A binder for this site on the ADP-ribose pyrophosphatase from Synergistota has to fit a chemically mixed surface, where exposed backbone groups and small nonpolar patches lie among charged side chains of both signs. Covering the nonpolar parts releases water, but each polar group buried along the way needs a new partner. All structures and outcomes here are computed, and none has been confirmed by experiment.

The target sequence is: MIALREDRLEGETLYRGRILTLRRDRVRLPQGKEALREVVDHAIAVGVVAENDRGEILLVRQFRYAVGEELLEIPAGLVEPGEDVRETAHRELREETGFDAEEMTPLGRFYSSPGFCNEEIVLFLGRHLKPDPRPQDDDERIVLCPTPRQEVKRLLREGRLKDGKTLVALHQYLGMGDNHP

The starting minibinder, 68 residues long, is: GLSPKEKILQTVIALAKEKLKDSGLSDEEIEKNAKKALYKFTNRYSFRFEDESAVNSLADLVIGEVAK

Predicted structure:
């Protein structure tokens, strides 16, 4: 049996922000040596592939300050205290698109950048959309981009999508249609 | 002619009248409430109005609001 586990010895919080905490832990490696590990603690994120009854996927476009670009993405947001991931999926879909889904089924989950961040992203497929708009904070600008399935395939093929959770979700979604008897 | 925003309003009103024709609302009620809803949603969400898919989704939001 090859041991890979590293055990935390001590830790220090270097920064505590609104959406992330940066810590630096001293760990013991399997051979007994010690190392430093920089870790970003981050809430669970939820993303939704929302398909309306016209066969369009509700994508959103927004400015992502961290990369300095407008990106085309699935609706997504962070789990809030007291919510489970399904509640978050419904809330974020309503907040970002004005629709809710009557069906919300799991589509997968993954770690976004496990080399330094413990963010896990949980994906859902939302179908049978109904208008259910909610009042929101005025400080976000989101462009709603309903996108036909054929255009989603084209965007993927042409490398026009850069957001990791969106790439994962849309490939999972399209794989269900193409490879599912 | 009509401005781009006025063209979208007329398109959304026409869709709403067709969708809600058996709802018990008059065309005048639909038109009035659709105008109010359209202002609400275009202030909350941005749409590419040259995109038919976006206009249809905006119409769905407006129709849902009028039908309340």
């Amino acid at each position: 049996m090859i041991a890979l586990r590293e055990d935390r010895l001590e830790g220090e919080t270097l920064y505590r922000g609104r959406i992330l905490t940066l810590r630096r832990d001293r760990v013991r490696l399997p051979q007994g040596k010690e190392a430093l590990r920089e870790v970003v603690d981050h809430a669970i994120a939820v993303g939704v592939v929302a398909e309306n009854d016209r066969g369009e996927i509700l994508l959103v476009r927004q400015f992502r300050y961290a990369v300095g670009e407008e990106l085309l993405e699935i609706p997504a947001g962070l789990v809030e205290p007291g919510e489970d991931v399904r509640e978050t999926a419904h809330r974020e879909l309503r907040e970002e698109t004005g629709f809710d889904a009557e069906e919300m089924t799991p589509l997968g989950r993954f770690y976004s950048s496990p080399g330094f961040c413990n963010e896990e992203i949980v994906l859902f497929l939302g179908r049978h959309l109904k208008p259910d708009p909610r009042p929101q904070d005025d400080d976000e600008r989101i462009v709603l981009c309903p996108t036909p399935r054929q255009e989603v395939k084209r965007l993927l093929r042409e490398g026009r999508l850069k957001d990791g959770k969106t790439l994962v979700a849309l490939h999972q979604y399209l794989g269900m249609g193409d490879n599912h008897p | 002619g009509l401005s781009p925003k006025e063209k979208i309003l007329q398109t959304v009103i026409a869709l709403a009248k067709e969708k809600l024709k058996d709802s018990g609302l008059s065309d005048e009620e639909i038109e009035k409430n659709a105008k109010k809803a359209l202002y609400k949603f275009t202030n909350r969400y941005s749409f590419r109005f040259e995109d038919e898919s976006a206009v249809n989704s905006l119409a769905d939001l407006v129709i849902g609001e009028v039908a309340k």

The binder meets the target through its second and third helices and the loop between them. On helix 2, F41 rests on target P133, and R44 reaches target E95 and Q136. In the loop, Y45 lies across target residues 96 to 98, S46 pairs its backbone with target I142 and L144, and F47 leans on target L144. Helix 3 presents S53, S57, D60 and L61, with D60 forming a salt bridge to target R54. This design is the first baseline, and each mutant is made from and compared with the baseline of the moment.

Introduced into this binder, F47R and L61Q are a predicted setback for binding. In the baseline, loop residue F47 covers target L144, and L61 on helix 3 sits against target G98 and F99. The mutant cannot be placed reliably, so its contacts are unknown. Both mutations put polar groups where nonpolar packing was, a plausible cost that cannot be divided between them.

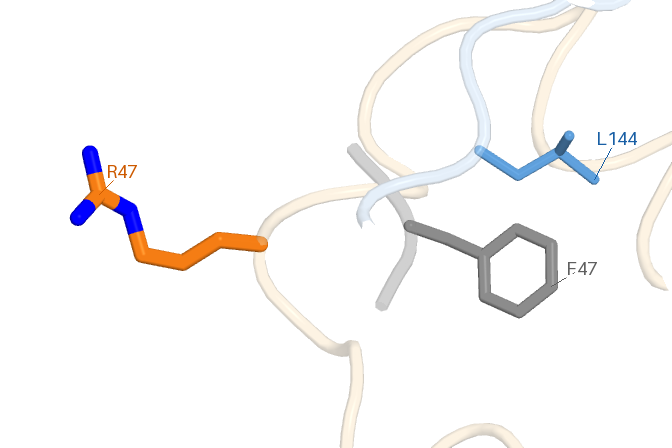
F47R is overlaid on the baseline pose beside target L144, with the old side chain gray, the new one orange and the target blue. These views use one predicted model apiece and draw its polar contacts as dashes; the discussion ignores those that don't recur across predictions.

Versus the baseline, Y45E, F47I and R48P are predicted to bind worse. Besides its packing, binder Y45 hydrogen-bonds to the backbone of target R94 and G98, whereas R48 only grazes target V143. No dependable pose emerges. Removing two aromatic rings and adding a proline may disturb both the surface and the shape of the loop.

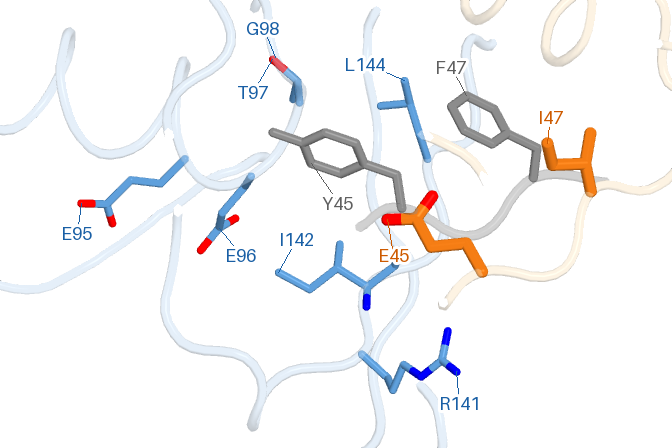
Y45E and F47I are overlaid on the baseline pose near target E95 to G98, I142 and L144.

In modelled binding, the mutant with F41R and S53A is impaired. It gives up the ring resting on target P133 and the helix 3 hydroxyl that hydrogen-bonds to target E56, beside target P146. Its position on the target is uncertain, and either loss could be responsible.

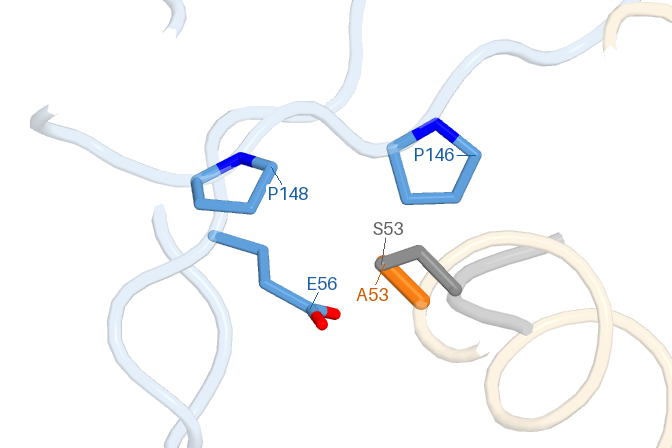
S53A is shown with target E56, P146 and P148.

With R44V and L61Q, the binder is expected to hold the target less firmly. A valine side chain cannot reproduce the hydrogen bond from R44 to the backbone of target E95, and glutamine again brings an amide to the position facing target F99. No new contacts can be trusted. L61Q has now appeared in two weaker mutants, though never alone.

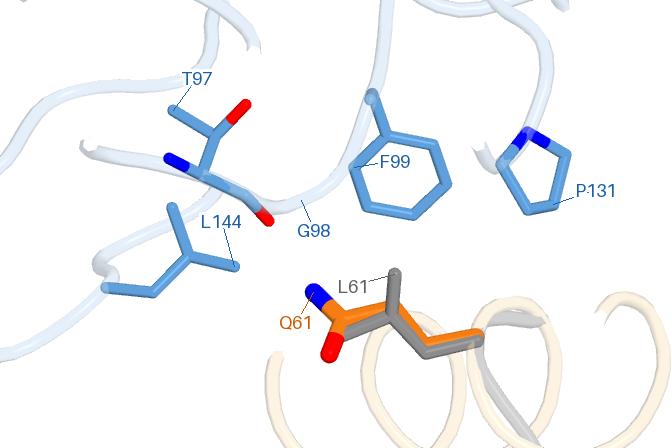
L61Q is overlaid on the baseline pose among target G98, F99 and P131.

The pair R44P and F47L is a computed setback for binding and leaves the pose unresolved. Proline removes the side chain that reaches target E95 and Q136, and its missing backbone NH may unsettle the end of helix 2. Leucine keeps position 47 nonpolar, although it may not cover target L144 as the ring does.

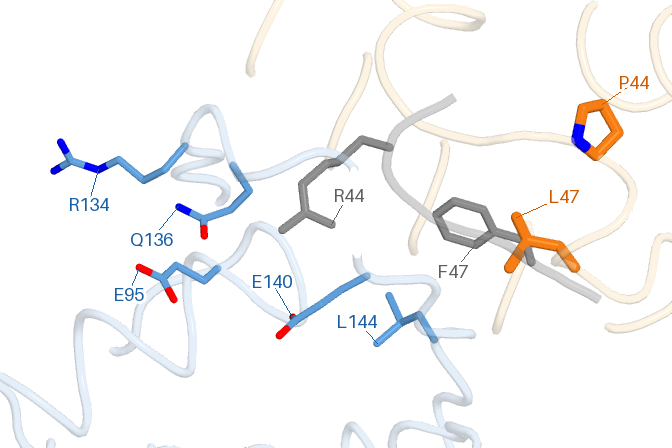
R44P and F47L are overlaid on the baseline pose with target E95, Q136 and L144.

Against the baseline, Y45M, A54K and S57E bind worse in the prediction. Methionine lacks the ring and hydroxyl of Y45. On helix 3, A54 lies at the fringe of target L144 and P146, and S57 fits against target F99. Long charged side chains may suit these nonpolar neighbors poorly, but there is no reliable complex to confirm it.

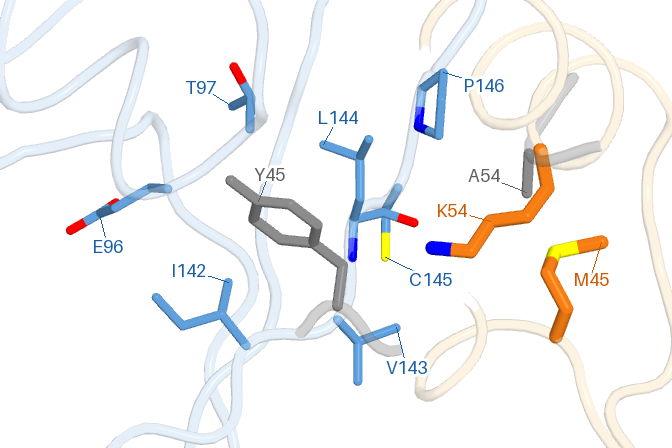
Y45M and A54K are overlaid on the baseline pose near target E96, T97, L144 and P146.

Predicted binding of the N56D and L61I mutant is impaired, although both mutations are chemically modest. Binder N56 hardly reaches target R54, while L61 lies directly on target G98 and F99. Isoleucine branches closer to the backbone and may fit there differently, and aspartate adds charge near the binder's own D60. With the docking uncertain, both explanations are tentative.

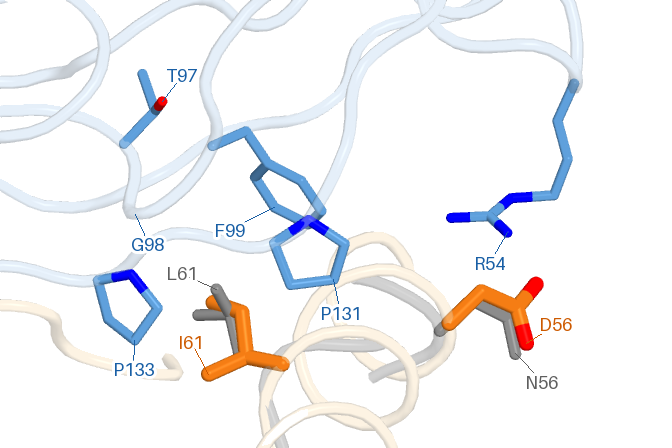
L61I and N56D are shown with target R54, G98, F99 and P131.

With S46F and L61F, the binder is modelled to grip the target less firmly. Binder S46 sits close to target V143, held there by backbone hydrogen bonds, and L61 already occupies the patch at target F99. Rings may be too bulky at one or both places, though the mutant yields no credible pose to inspect.

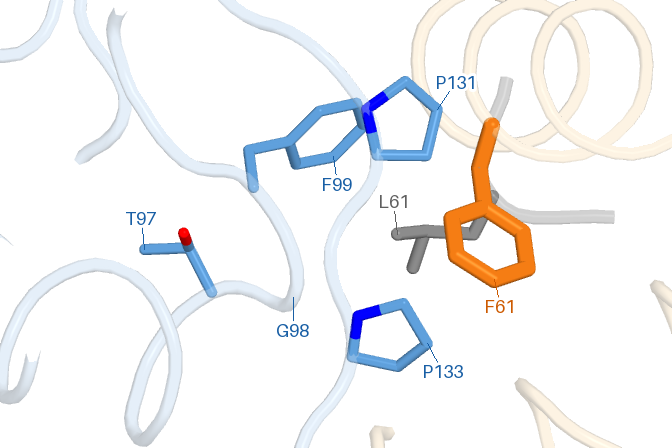
L61F is shown with target G98, F99, P131 and P133.

Introduced together, R44Y, S46W and S57N set predicted binding back. They replace the arginine bonded to target E95 and enlarge the serines facing target V143 and F99. Crowding is a reasonable guess, but the new contacts are undetermined. The starting design remains the baseline.

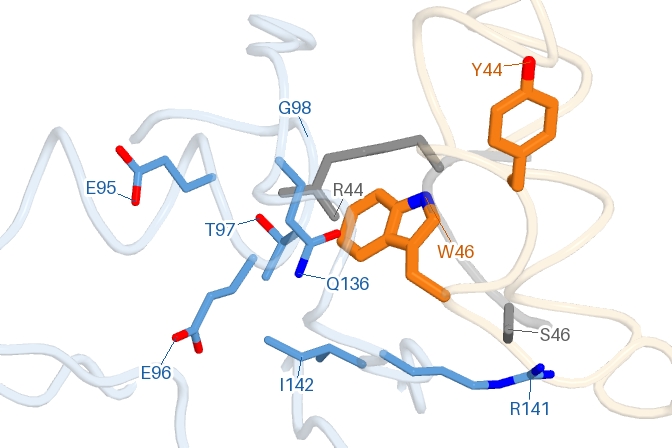
S46W and R44Y are shown with target E95, Q136, R141 and I142.

Versus the baseline, F41L and R48D are predicted to bind far better. L41 rests on target P133 as phenylalanine did, and D48, like the arginine before it, only brushes target V143. The gains appear nearby: binder R44 adds a hydrogen bond to the backbone of target Q136, while Y45 now lies against target P133 and bonds to the backbone of target R134. A smaller residue at 41 may let this target loop settle closer, and reversing the charge at 48 may ease repulsion from target R61. Neither mutation is tested alone, and both enter the new baseline.

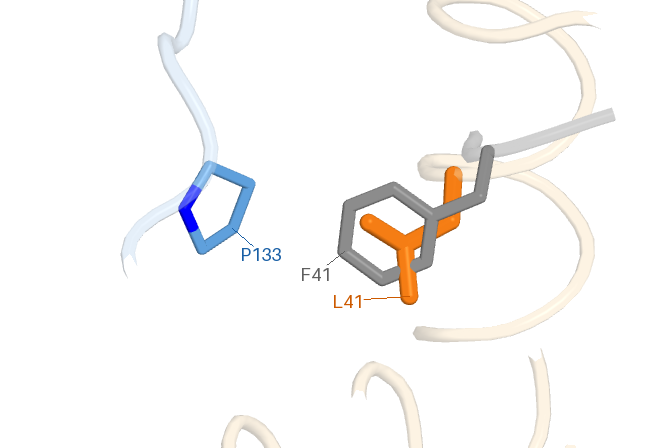
F41L is shown with target P133.

In computed binding, the mutant with L41F, R44M and S53G is essentially unchanged. The restored F41 still meets target P133. M44 trades hydrogen bonds to target E95 and Q136 for packing against target P135, G53 loses the bond to target E56, and binder F47 slips off target L144. These contacts seem dispensable here, although gains and losses could be cancelling. The baseline stays as it is.

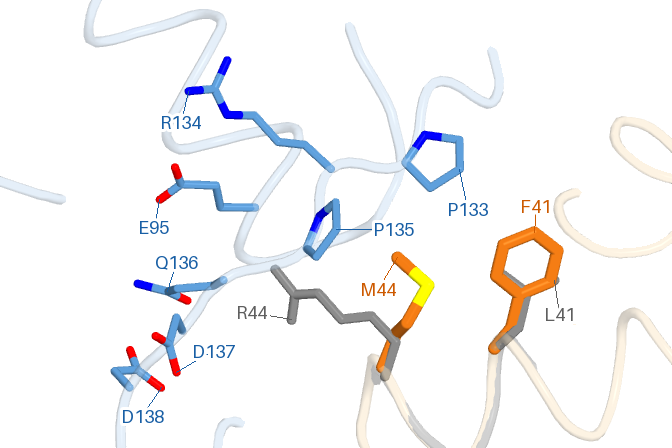
R44M and L41F are shown with target E95, P133, P135 and Q136.

With Y45R and S57K, the binder is predicted to hold the target far less firmly, and no trustworthy pose remains. In this baseline, Y45 bonds to the backbone of target R94 and R134 while lying against target E96, T97, G98 and P133. Arginine probably cannot match that fit, and lysine may be too long for the space beside target F99. The mutations share the suspicion.

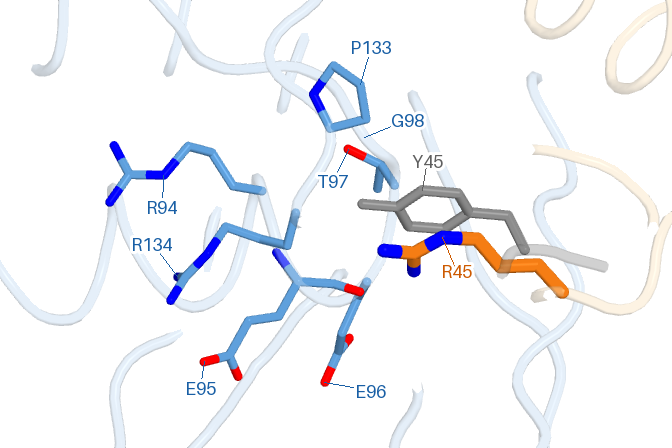
Y45R is overlaid on the baseline pose among target R94 to G98, P133 and R134.

Placed in the baseline, F47M and N56E are a large predicted setback for binding. M47 keeps only a glancing contact with target V143 and L144. The binder's new E56 forms a salt bridge with target R54, and binder S57 gains a hydrogen bond to the same arginine, but the added carboxylate also lies close to the target's own E56. Repulsion, lost packing or both apparently outweigh the new polar contacts.

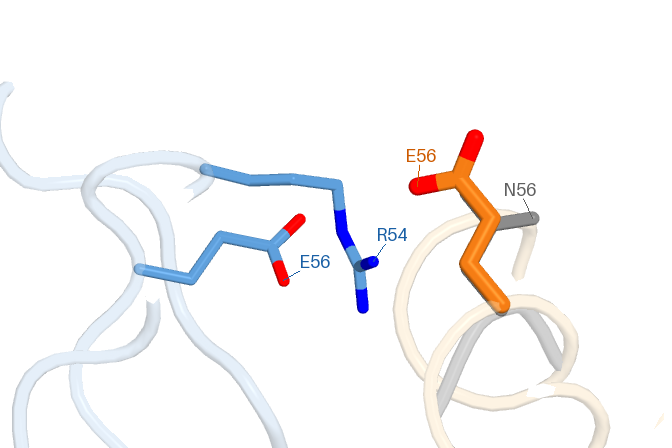
Binder mutation N56E is shown with target R54 and the target's E56.

Compared with the baseline, S53A and A54E are computed to bind far worse, with no settled placement on the target. Alanine cannot hydrogen-bond to target E56, but the mutant carrying S53G also lacks that bond and holds level. Suspicion therefore leans toward A54E, which puts a charge beside nonpolar target L144 and P146, though its effect is not isolated.

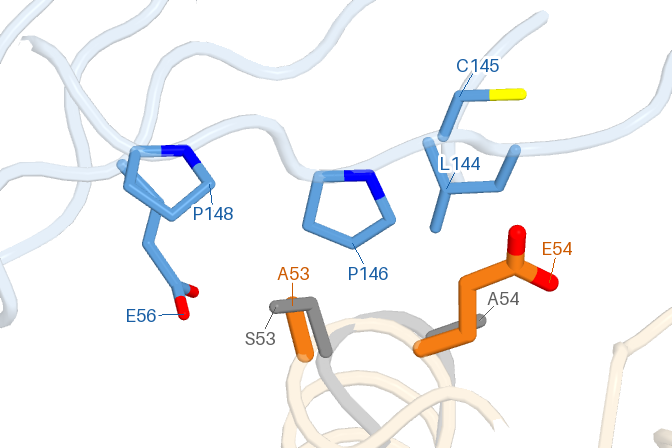
S53A and A54E are shown with target E56, L144 and P146.

Predicted binding of the R44M and S46I mutant is improved. M44 gives up the arginine's hydrogen bonds and lies against target P133 and P135, whose rings suit a flexible nonpolar chain. I46 keeps the backbone pairing with target L144 and extends its packing from target V143 to R141 and I142. Isoleucine favors extended backbones, which may help explain why this mutant succeeds where those with aromatic rings at 46 do not. Both mutations are carried forward and share the credit.

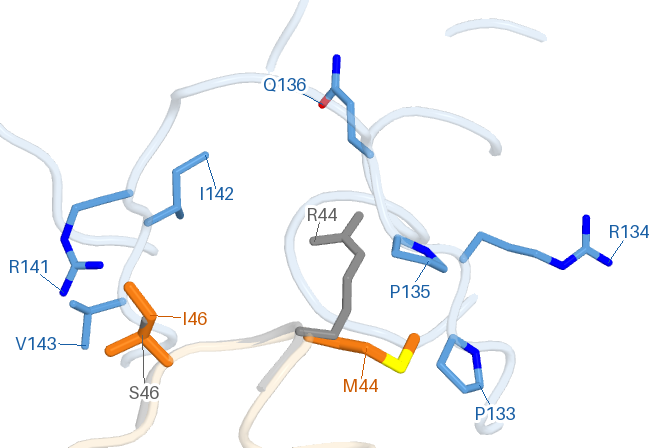
R44M and S46I are shown with target P133, P135 and R141 to V143.

With I8A and D48E, the binder is expected to hold the target far less firmly. The longer E48 reaches a salt bridge with target R61 and lies against target V143, while position 8 on helix 1 has no steady target contact before or after. The contacts do not explain the loss. Shortening I8 might weaken the binder's own packing, and the baseline is kept.

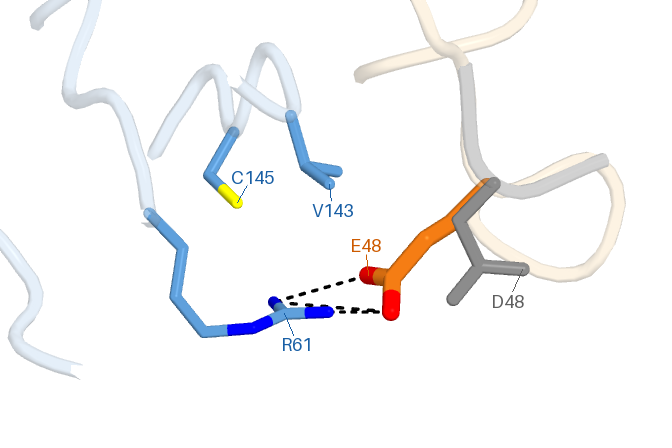
D48E is shown with target R61, V143 and C145.

Introduced into that same baseline, I8A, Y39K and D48E are a predicted improvement for binding. E48 again engages target R61 and V143, and binder M44 gains a backbone hydrogen bond to target Q136. Only Y39K separates this mutant from the previous one, so it accounts for the reversal in this background, yet neither tyrosine nor lysine at this helix 2 position steadily touches the target. The effect is presumably indirect, through helix packing or overall charge, and any cost of I8A is evidently relieved or outweighed. All three mutations are kept.

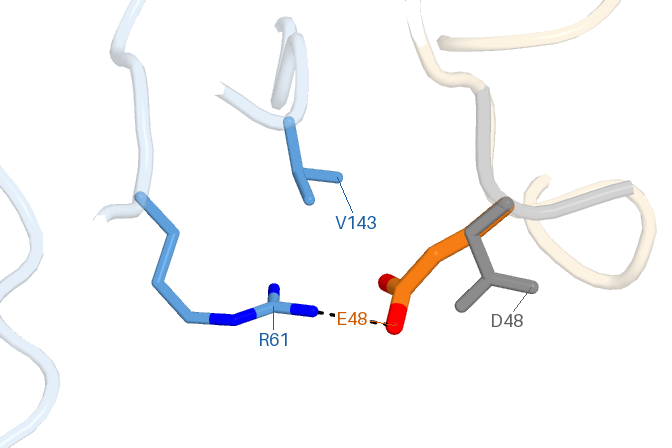
D48E is shown with target R61 and V143.

This last mutant is the best design overall and is predicted to bind far better than the start, from which it differs by I8A, Y39K, F41L, R44M, S46I and R48E.

Its sequence is: GLSPKEKALQTVIALAKEKLKDSGLSDEEIEKNAKKALKKLTNMYIFEFEDESAVNSLADLVIGEVAK

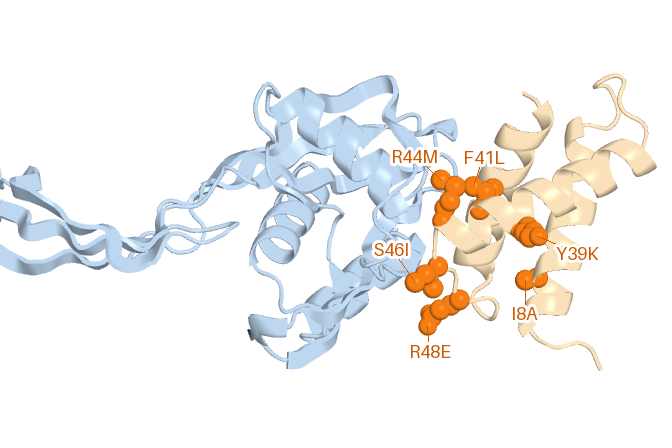
The final complex is shown with the target pale blue, the binder pale orange and the side chains that differ from the start as orange spheres.

For this target, the predictions favor a binder loop with tyrosine at 45, bonded to the backbone of target R94 and R134, and isoleucine at 46, paired with the backbone of target L144. They favor medium-sized nonpolar side chains at 41 and 44, here leucine and methionine, over target P133 and P135, and an acidic residue at 48 near target R61. Glutamate at 48 comes out ahead only alongside K39, so those two are best kept together. On helix 3, the preferred designs retain small residues at 53, 54 and 57, D60 opposite target R54, and L61 on target G98 and F99.

The predictions disfavor mutants that replace Y45, F47 or L61, put proline at 44 or 48, add a large ring at 46, or place long charged side chains at 54 or 57. An acid at binder position 56 also appears only in weaker mutants, even when it makes a salt bridge. Because these mutations come in combinations, each warning is provisional for any single position.